The binder covered a surface of a nucleotidyltransferase family protein from Bacteroidota that runs from a hydrophobic helix, across strands carrying acidic side chains, to a loop and helix with exposed tyrosine and arginine. The binder itself was a helical miniprotein of 80 residues.

Target sequence: MTKTEIVSIIADYLSKQPVEWVGVFGSFARNEMRLDSDIDVAVQFKEGAKVSLLDYVRYKQELEELLGKKVDLVSYKYLRPRLKSYIDEDLQIIFRKAA

Starting binder: SPYADDYIYNFAMVAIADLARNGLIDAKEDIEEADTDDEYDEVREKYGEEAIEILKEKGGELGKKLAEIFERFFERFRNR

Folding the sequences together gives this model.
């Protein structure tokens, strides 16, 4: 499965959820993935979105089923500021909701 | 992954925020006001045990599994 195919699957799936934008980061975004590497996905949910803990777990699990790879999903809003700074250096936006 | 602990912190914050939106934990203001790494850590430390208990009691089988994950994570920091 190519990076382009992986990105398309992630974007298609999460575009159906109440997201403002979706990005990838880490070794996947840098084209440095090993065969057993996790895919790092950042999501910013829309302001006021009612995303439950169960919804969040489901998104991770369904992405993992679609990709056949482990997915590390983070909510960008709740990232500690220091980590946000590091992630922003790698962050590649793959989907953004139209204004 | 160099971010392993941060993923668990982030997931714990997602859980605490969800419980607060449902009126199960009184954390909404502290979450909204947190702006520094230390303030984020303080929210997790202040509400983490309460969140675990609510997940065990009201979260069904998935809630119990999630509570176990958070317990093991928080135990690592308490026992260091």
């Amino acid at each position: 499965m190519t990076k382009t195919e992986i990105v398309s699957i992630i974007a298609d799936y999460l575009s159906k959820q109440p997201v403002e934008w979706v990005g990838v980061f880490g070794s996947f975004a840098r084209n440095e993935m090993r065969l057993d590497s996790d895919i790092d996905v950042a999501v910013q949910f829309k302001e006021g979105a009612k995303v439950s803990l169960l919804d969040y777990v489901r998104y991770k699990q369904e992405l993992e089923e679609l990709l056949g790879k482990k997915v590390d999903l983070v909510s960008y809003k709740y990232l500690r500021p220091r980590l946000k700074s590091y992630i922003d250096e790698d962050l590649q936006i793959i989907f953004r909701k139209a204004a | 992954s160099p971010y392993a602990d941060d993923y668990i912190y982030n997931f714990a914050m997602v859980a605490i925020a969800d419980l607060a939106r449902n009126g199960l934990i009184d954390a909404k203001e502290d979450i909204e006001e947190a702006d520094t790494d230390d303030e984020y850590d303080e929210v997790r430390e202040k509400y983490g045990e309460e969140a675990i208990e609510i997940l065990k009691e009201k979260g069904g089988e998935l809630g119990k599994k999630l509570a176990e994950i958070f317990e093991r994570f928080f135990e690592r920091f308490r026992n260091r």

All structures and effects on binding described here were computed, and none was measured in a laboratory. Substituted positions always belong to the binder, and each trial was compared with the current lead, the best design up to that point.

## Trial 1: positions 7 and 55

The substitutions were Y to R at position 7 and L to F at position 55. The tyrosine had packed against target F25, D72 and V74 and hydrogen-bonded to D40, while the leucine only grazed target L53. Introducing the pair decreased predicted affinity. The arginine formed a salt bridge with target D72 and the phenylalanine reached L53, but these gains probably could not replace the tyrosine's broader fit.

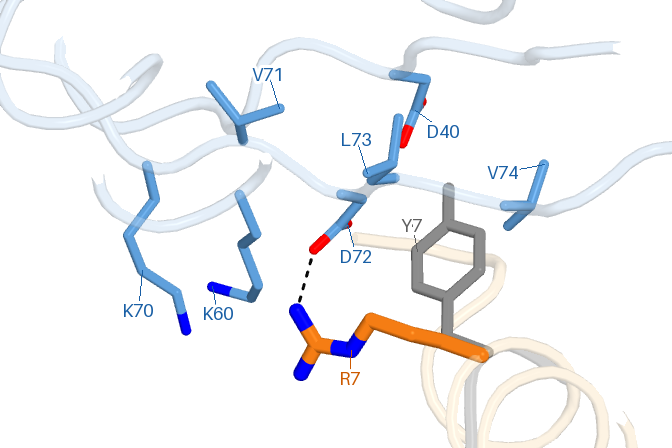
Y to R at position 7 near target D40 and D72, with the old side chain gray, the new one orange and target residues blue. These views use one predicted model apiece and draw its polar contacts as dashes; a bond that most other predictions lack is treated as absent in the text.

## Trial 2: positions 6 and 62

D to Y at position 6 came with L to M at position 62. The aspartate had paired with target R80 and touched L83; the leucine lay against target L54 and V57. With both applied, modelled binding was reduced. The tyrosine reached target F25, but the salt bridge vanished, the methionine kept only L54, and binder Y7 lost target F25, D40 and V74. The new ring may have crowded its neighbour.

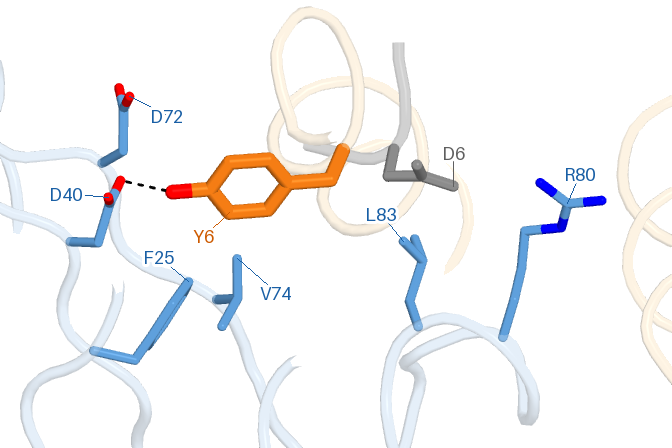
D to Y at position 6, with target F25, R80 and L83.

## Trial 3: positions 11 and 14

This trial combined F to H at position 11 and V to I at position 14. The phenylalanine had contacted target L53, Y56 and V57, and the valine Y56. In the prediction, the pair appeared neutral and was not kept. The histidine hydrogen-bonded to the target L73 backbone and the isoleucine added target L53 and S75, perhaps offsetting the lost phenylalanine packing.

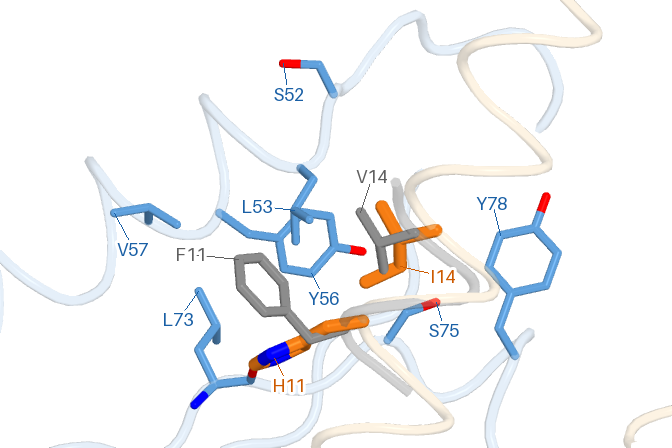
F to H at position 11 and V to I at position 14, with target L53, Y56 and L73.

## Trial 4: positions 31 and 62

I to Y at position 31 replaced a residue that just brushed target Y78, and L to G at position 62 replaced one resting on target L54 and V57. In this binder, the combination reduced predicted binding. The tyrosine settled against target Y78, but the glycine made no lasting contact and may also have destabilized its helix.

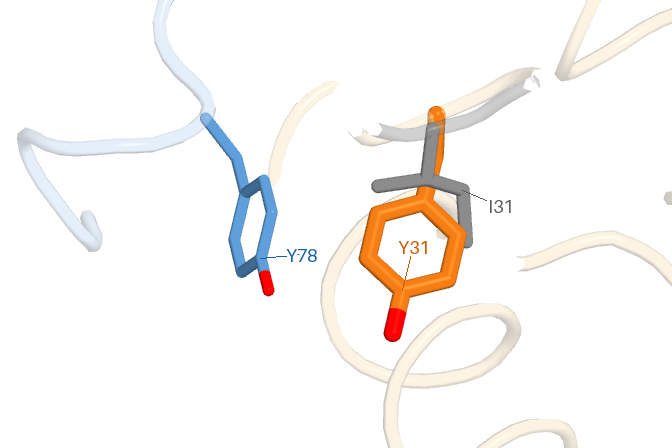
I to Y at position 31, beside target Y78.

## Trial 5: positions 6, 40 and 44

The substitutions were D to E at position 6, Y to F at position 40 and R to V at position 44. The aspartate had engaged target R80 and L83. The tyrosine lay against target Y78, R80 and P81 and hydrogen-bonded to the K77 backbone, while the arginine had no consistent partner on the target.

Introducing all three increased predicted affinity, making this the current lead. The glutamate preserved the salt bridge, and the phenylalanine kept the ring's packing without the hydrogen bond. These contacts did not explain the gain.

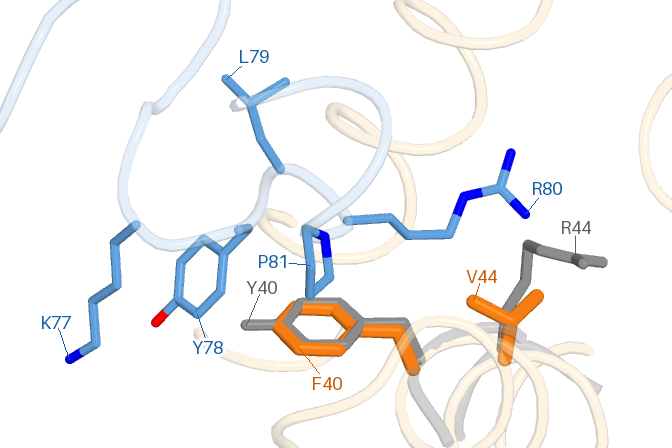
Y to F at position 40 and R to V at position 44, with target Y78, R80 and P81.

## Trial 6: positions 10, 18 and 40

Next came N to L at position 10, D to E at position 18 and F to V at position 40. The asparagine had hydrogen-bonded to the target backbone at S75 and Y78, and the aspartate at L53; the phenylalanine covered target Y78, R80 and P81. With these applied, computed binding was greatly reduced. The leucine packed more widely but could not make those hydrogen bonds, the glutamate kept its own, and the valine touched only target R80. Burying backbone polar groups without partners was a likely cost.

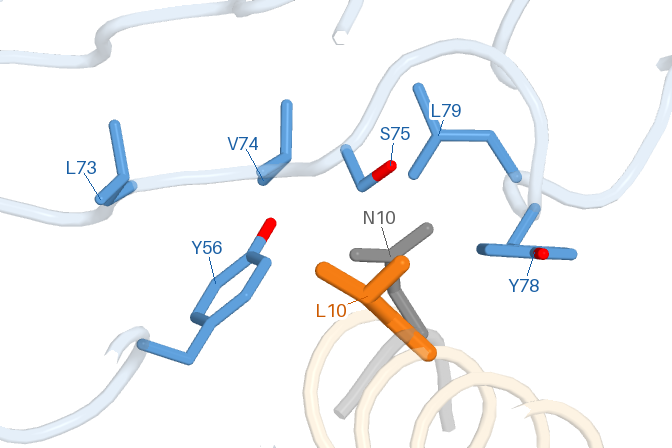
N to L at position 10, with target S75, Y78 and L79.

## Trial 7: positions 1 and 77

S to Y at position 1 accompanied F to K at position 77. The serine had skimmed target D38, D40 and D72, and the phenylalanine R80. The pair appeared to compromise modelled binding. The tyrosine found target L83 and Y86, while the lysine made no stable contact. Replacing a hydrophobic ring with a charge may have disturbed the binder's own packing.

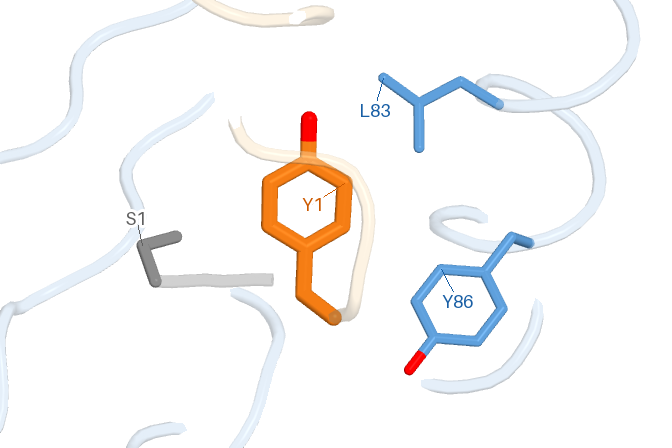
S to Y at position 1 near target L83 and Y86, with the old binder overlaid on the new pose.

## Trial 8: positions 11, 40 and 66

This trial made F to W at position 11, F to M at position 40 and L to E at position 66. The old residues had touched target L53, Y56 and V57; Y78, R80 and P81; and L53, respectively. Together the substitutions reduced predicted binding. The tryptophan added target K60 and a hydrogen bond to the L73 backbone, the methionine traded P81 for L79, and the glutamate moved to L54. Binder D18 also lost target L53. A charge on this hydrophobic patch was plausibly unfavorable.

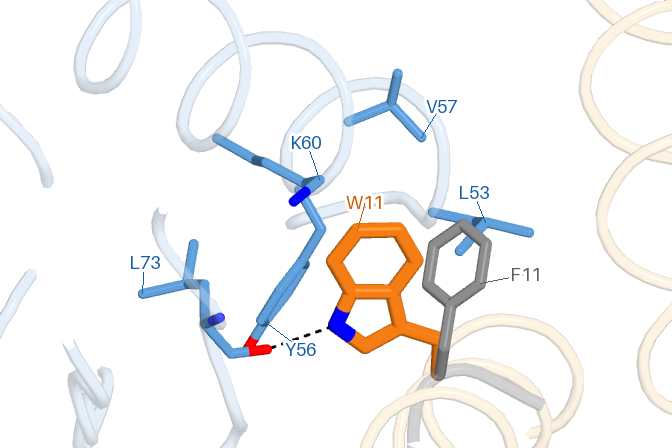
F to W at position 11, with target L53, Y56, V57, K60 and L73.

## Trial 9: positions 6 and 42

E to D at position 6 was paired with E to R at position 42. The first glutamate had contacted target R80 and L83, and the second had no regular target contact. Introducing them left predicted affinity essentially unchanged, and the current lead stayed. The aspartate kept both partners, suggesting that either acid could serve.

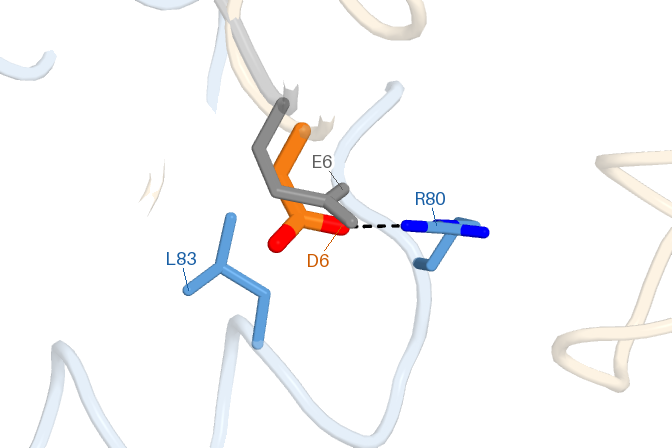
E to D at position 6, with target R80 and L83.

## Trial 10: positions 3 and 9

Y to M at position 3 replaced a ring lying against target F25 and L83, and Y to W at position 9 replaced one against target R80. With both applied, computed binding was roughly maintained, and neither was kept. The methionine touched target L83 and Y86 and the tryptophan stayed on R80, probably an even exchange of packing.

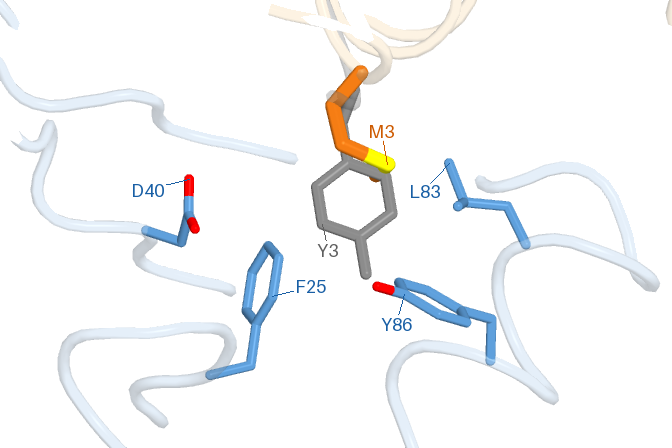
Y to M at position 3, with target F25, L83 and Y86.

## Trial 11: positions 11 and 66

The substitutions were F to G at position 11 and L to P at position 66. Both old residues had touched target L53, and the phenylalanine also Y56 and V57. In the prediction, the pair appeared to weaken binding. The proline contacted target L53 and L54, but the glycine offered nothing in place of the ring. Both residues also suit helices poorly, which may have contributed.

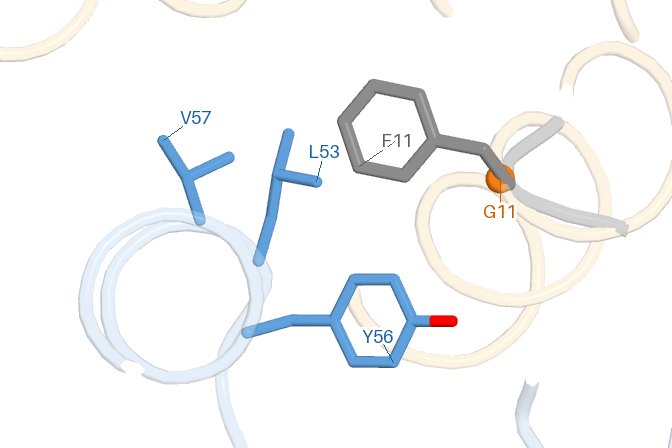
F to G at position 11, with target L53, Y56 and V57.

## Trial 12: positions 10, 37 and 77

N to V at position 10 came with D to W at position 37 and F to Y at position 77. The asparagine had hydrogen-bonded to the target backbone at S75 and Y78, and the aspartate at R82; the phenylalanine hardly reached target R80. In this binder, the set sharply reduced predicted binding. The valine and tryptophan packed in the same regions without those bonds, and the tyrosine stayed peripheral. As in trial 6, nonpolar contact seemed a poor replacement for backbone hydrogen bonds.

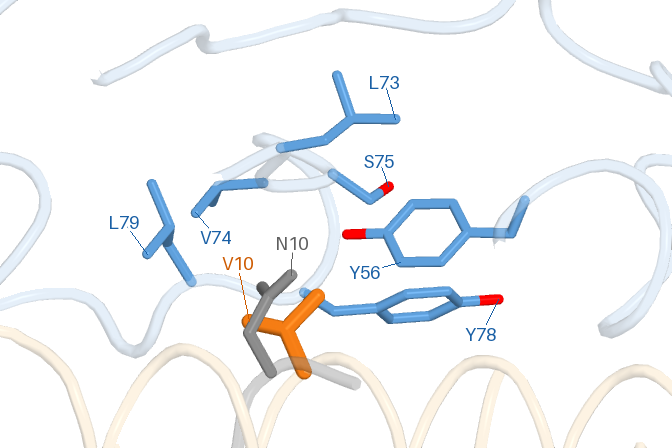
N to V at position 10, with target V74, S75 and Y78.

## Trial 13: positions 9 and 74

Here Y to H at position 9 joined F to L at position 74. The tyrosine had rested on target R80, and the phenylalanine had no lasting target contact. Introducing both increased predicted affinity, and this became the current lead. The histidine stayed on target R80, while binder N10 and F40 gained target L79. Contacts were also lost elsewhere, so the cause was unclear.

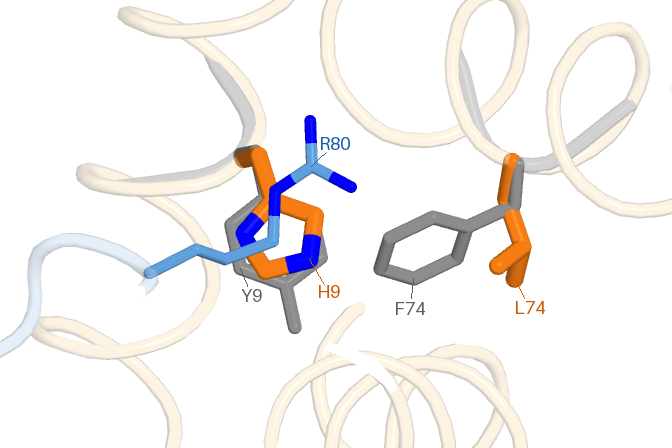
Y to H at position 9 and F to L at position 74, with target R80.

## Trial 14: positions 9 and 49

The substitutions were H to F at position 9, which lay against target R80, and E to D at position 49, which had no steady partner on the target. With these applied, modelled binding was about the same, so the current lead stood. The phenylalanine also packed against target R80, suggesting that histidine was not specifically required.

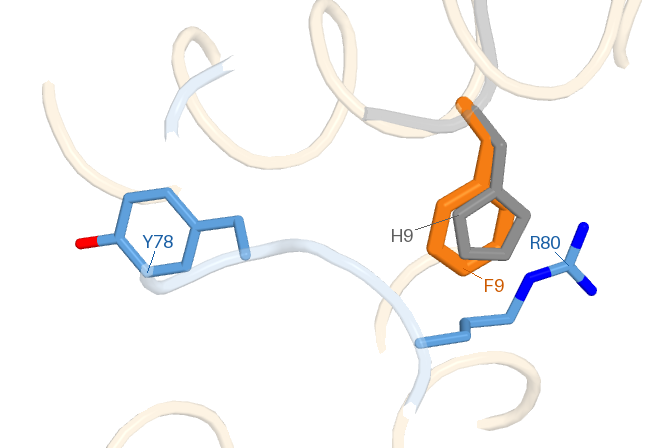
H to F at position 9, with target Y78 and R80.

## Trial 15: positions 8 and 12

I to M at position 8 and A to F at position 12 changed residues without consistent target contacts. The pair appeared to boost predicted binding and was carried into the current lead. Neither new side chain engaged the target, but binder Y7 regained target F25 and binder L66 regained target L53, while binder F40 lost target L79. Altered packing inside the binder was a possible cause.

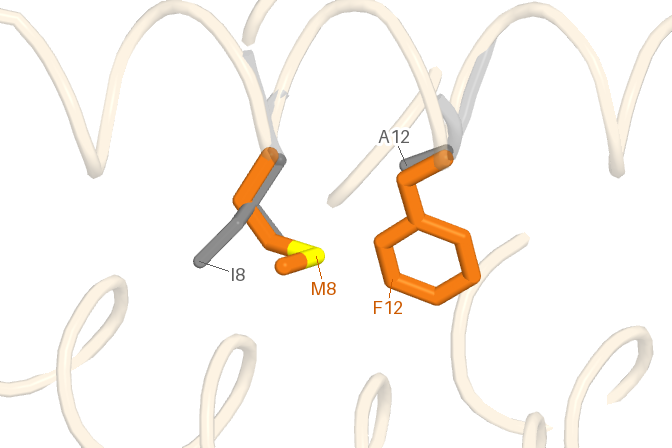
I to M at position 8 and A to F at position 12, with no target residue near enough to draw.

## Trial 16: positions 17 and 40

A to K at position 17 came with F to M at position 40. Both old residues had touched target Y78, and the phenylalanine also R80 and P81. In this binder, the pair did not appreciably alter predicted binding and was not kept. The lysine stayed on target Y78 and the methionine covered L79, R80 and P81, so a long nonpolar chain could apparently stand in for the ring.

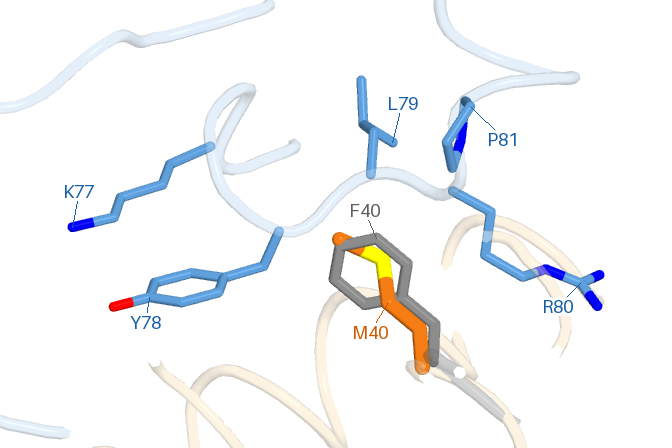
F to M at position 40, with target L79, R80 and P81.

## The resulting design

The best design came from trial 15 and carried the substitutions of trials 5, 13 and 15. It was predicted to bind far better than the start, with a confidently modelled interface.

Final binder: SPYADEYMHNFFMVAIADLARNGLIDAKEDIEEADTDDEFDEVVEKYGEEAIEILKEKGGELGKKLAEIFERFLERFRNR

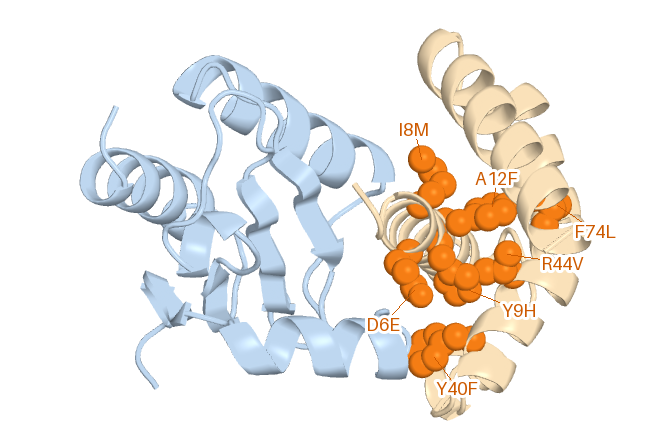
The whole final complex, with the target pale blue, the binder pale orange and side chains that differ from the start as orange spheres.

The predictions favored an interface carried by the binder's first helix: an acid at position 6 for target R80, tyrosine at 7 over the strands, and asparagine at 10 for the target backbone at S75 and Y78. Around target L53 and L54, they favored binder F11, L62 and L66, with binder D18 bonding to the backbone, although histidine at 11 was tolerated alongside isoleucine at 14. Near target R80, they accepted several rings at position 9 and a large nonpolar side chain at 40. Every improvement also included a substitution outside the contact surface.

Since substitutions always came in groups, individual effects remained inferences. The predictions argued most strongly against nonpolar residues at position 10, present in both of the largest declines. They also disfavored designs that lost the acid at 6 or the tyrosine at 7, or that put glycine, proline or glutamate in place of the side chains covering the target's hydrophobic helix.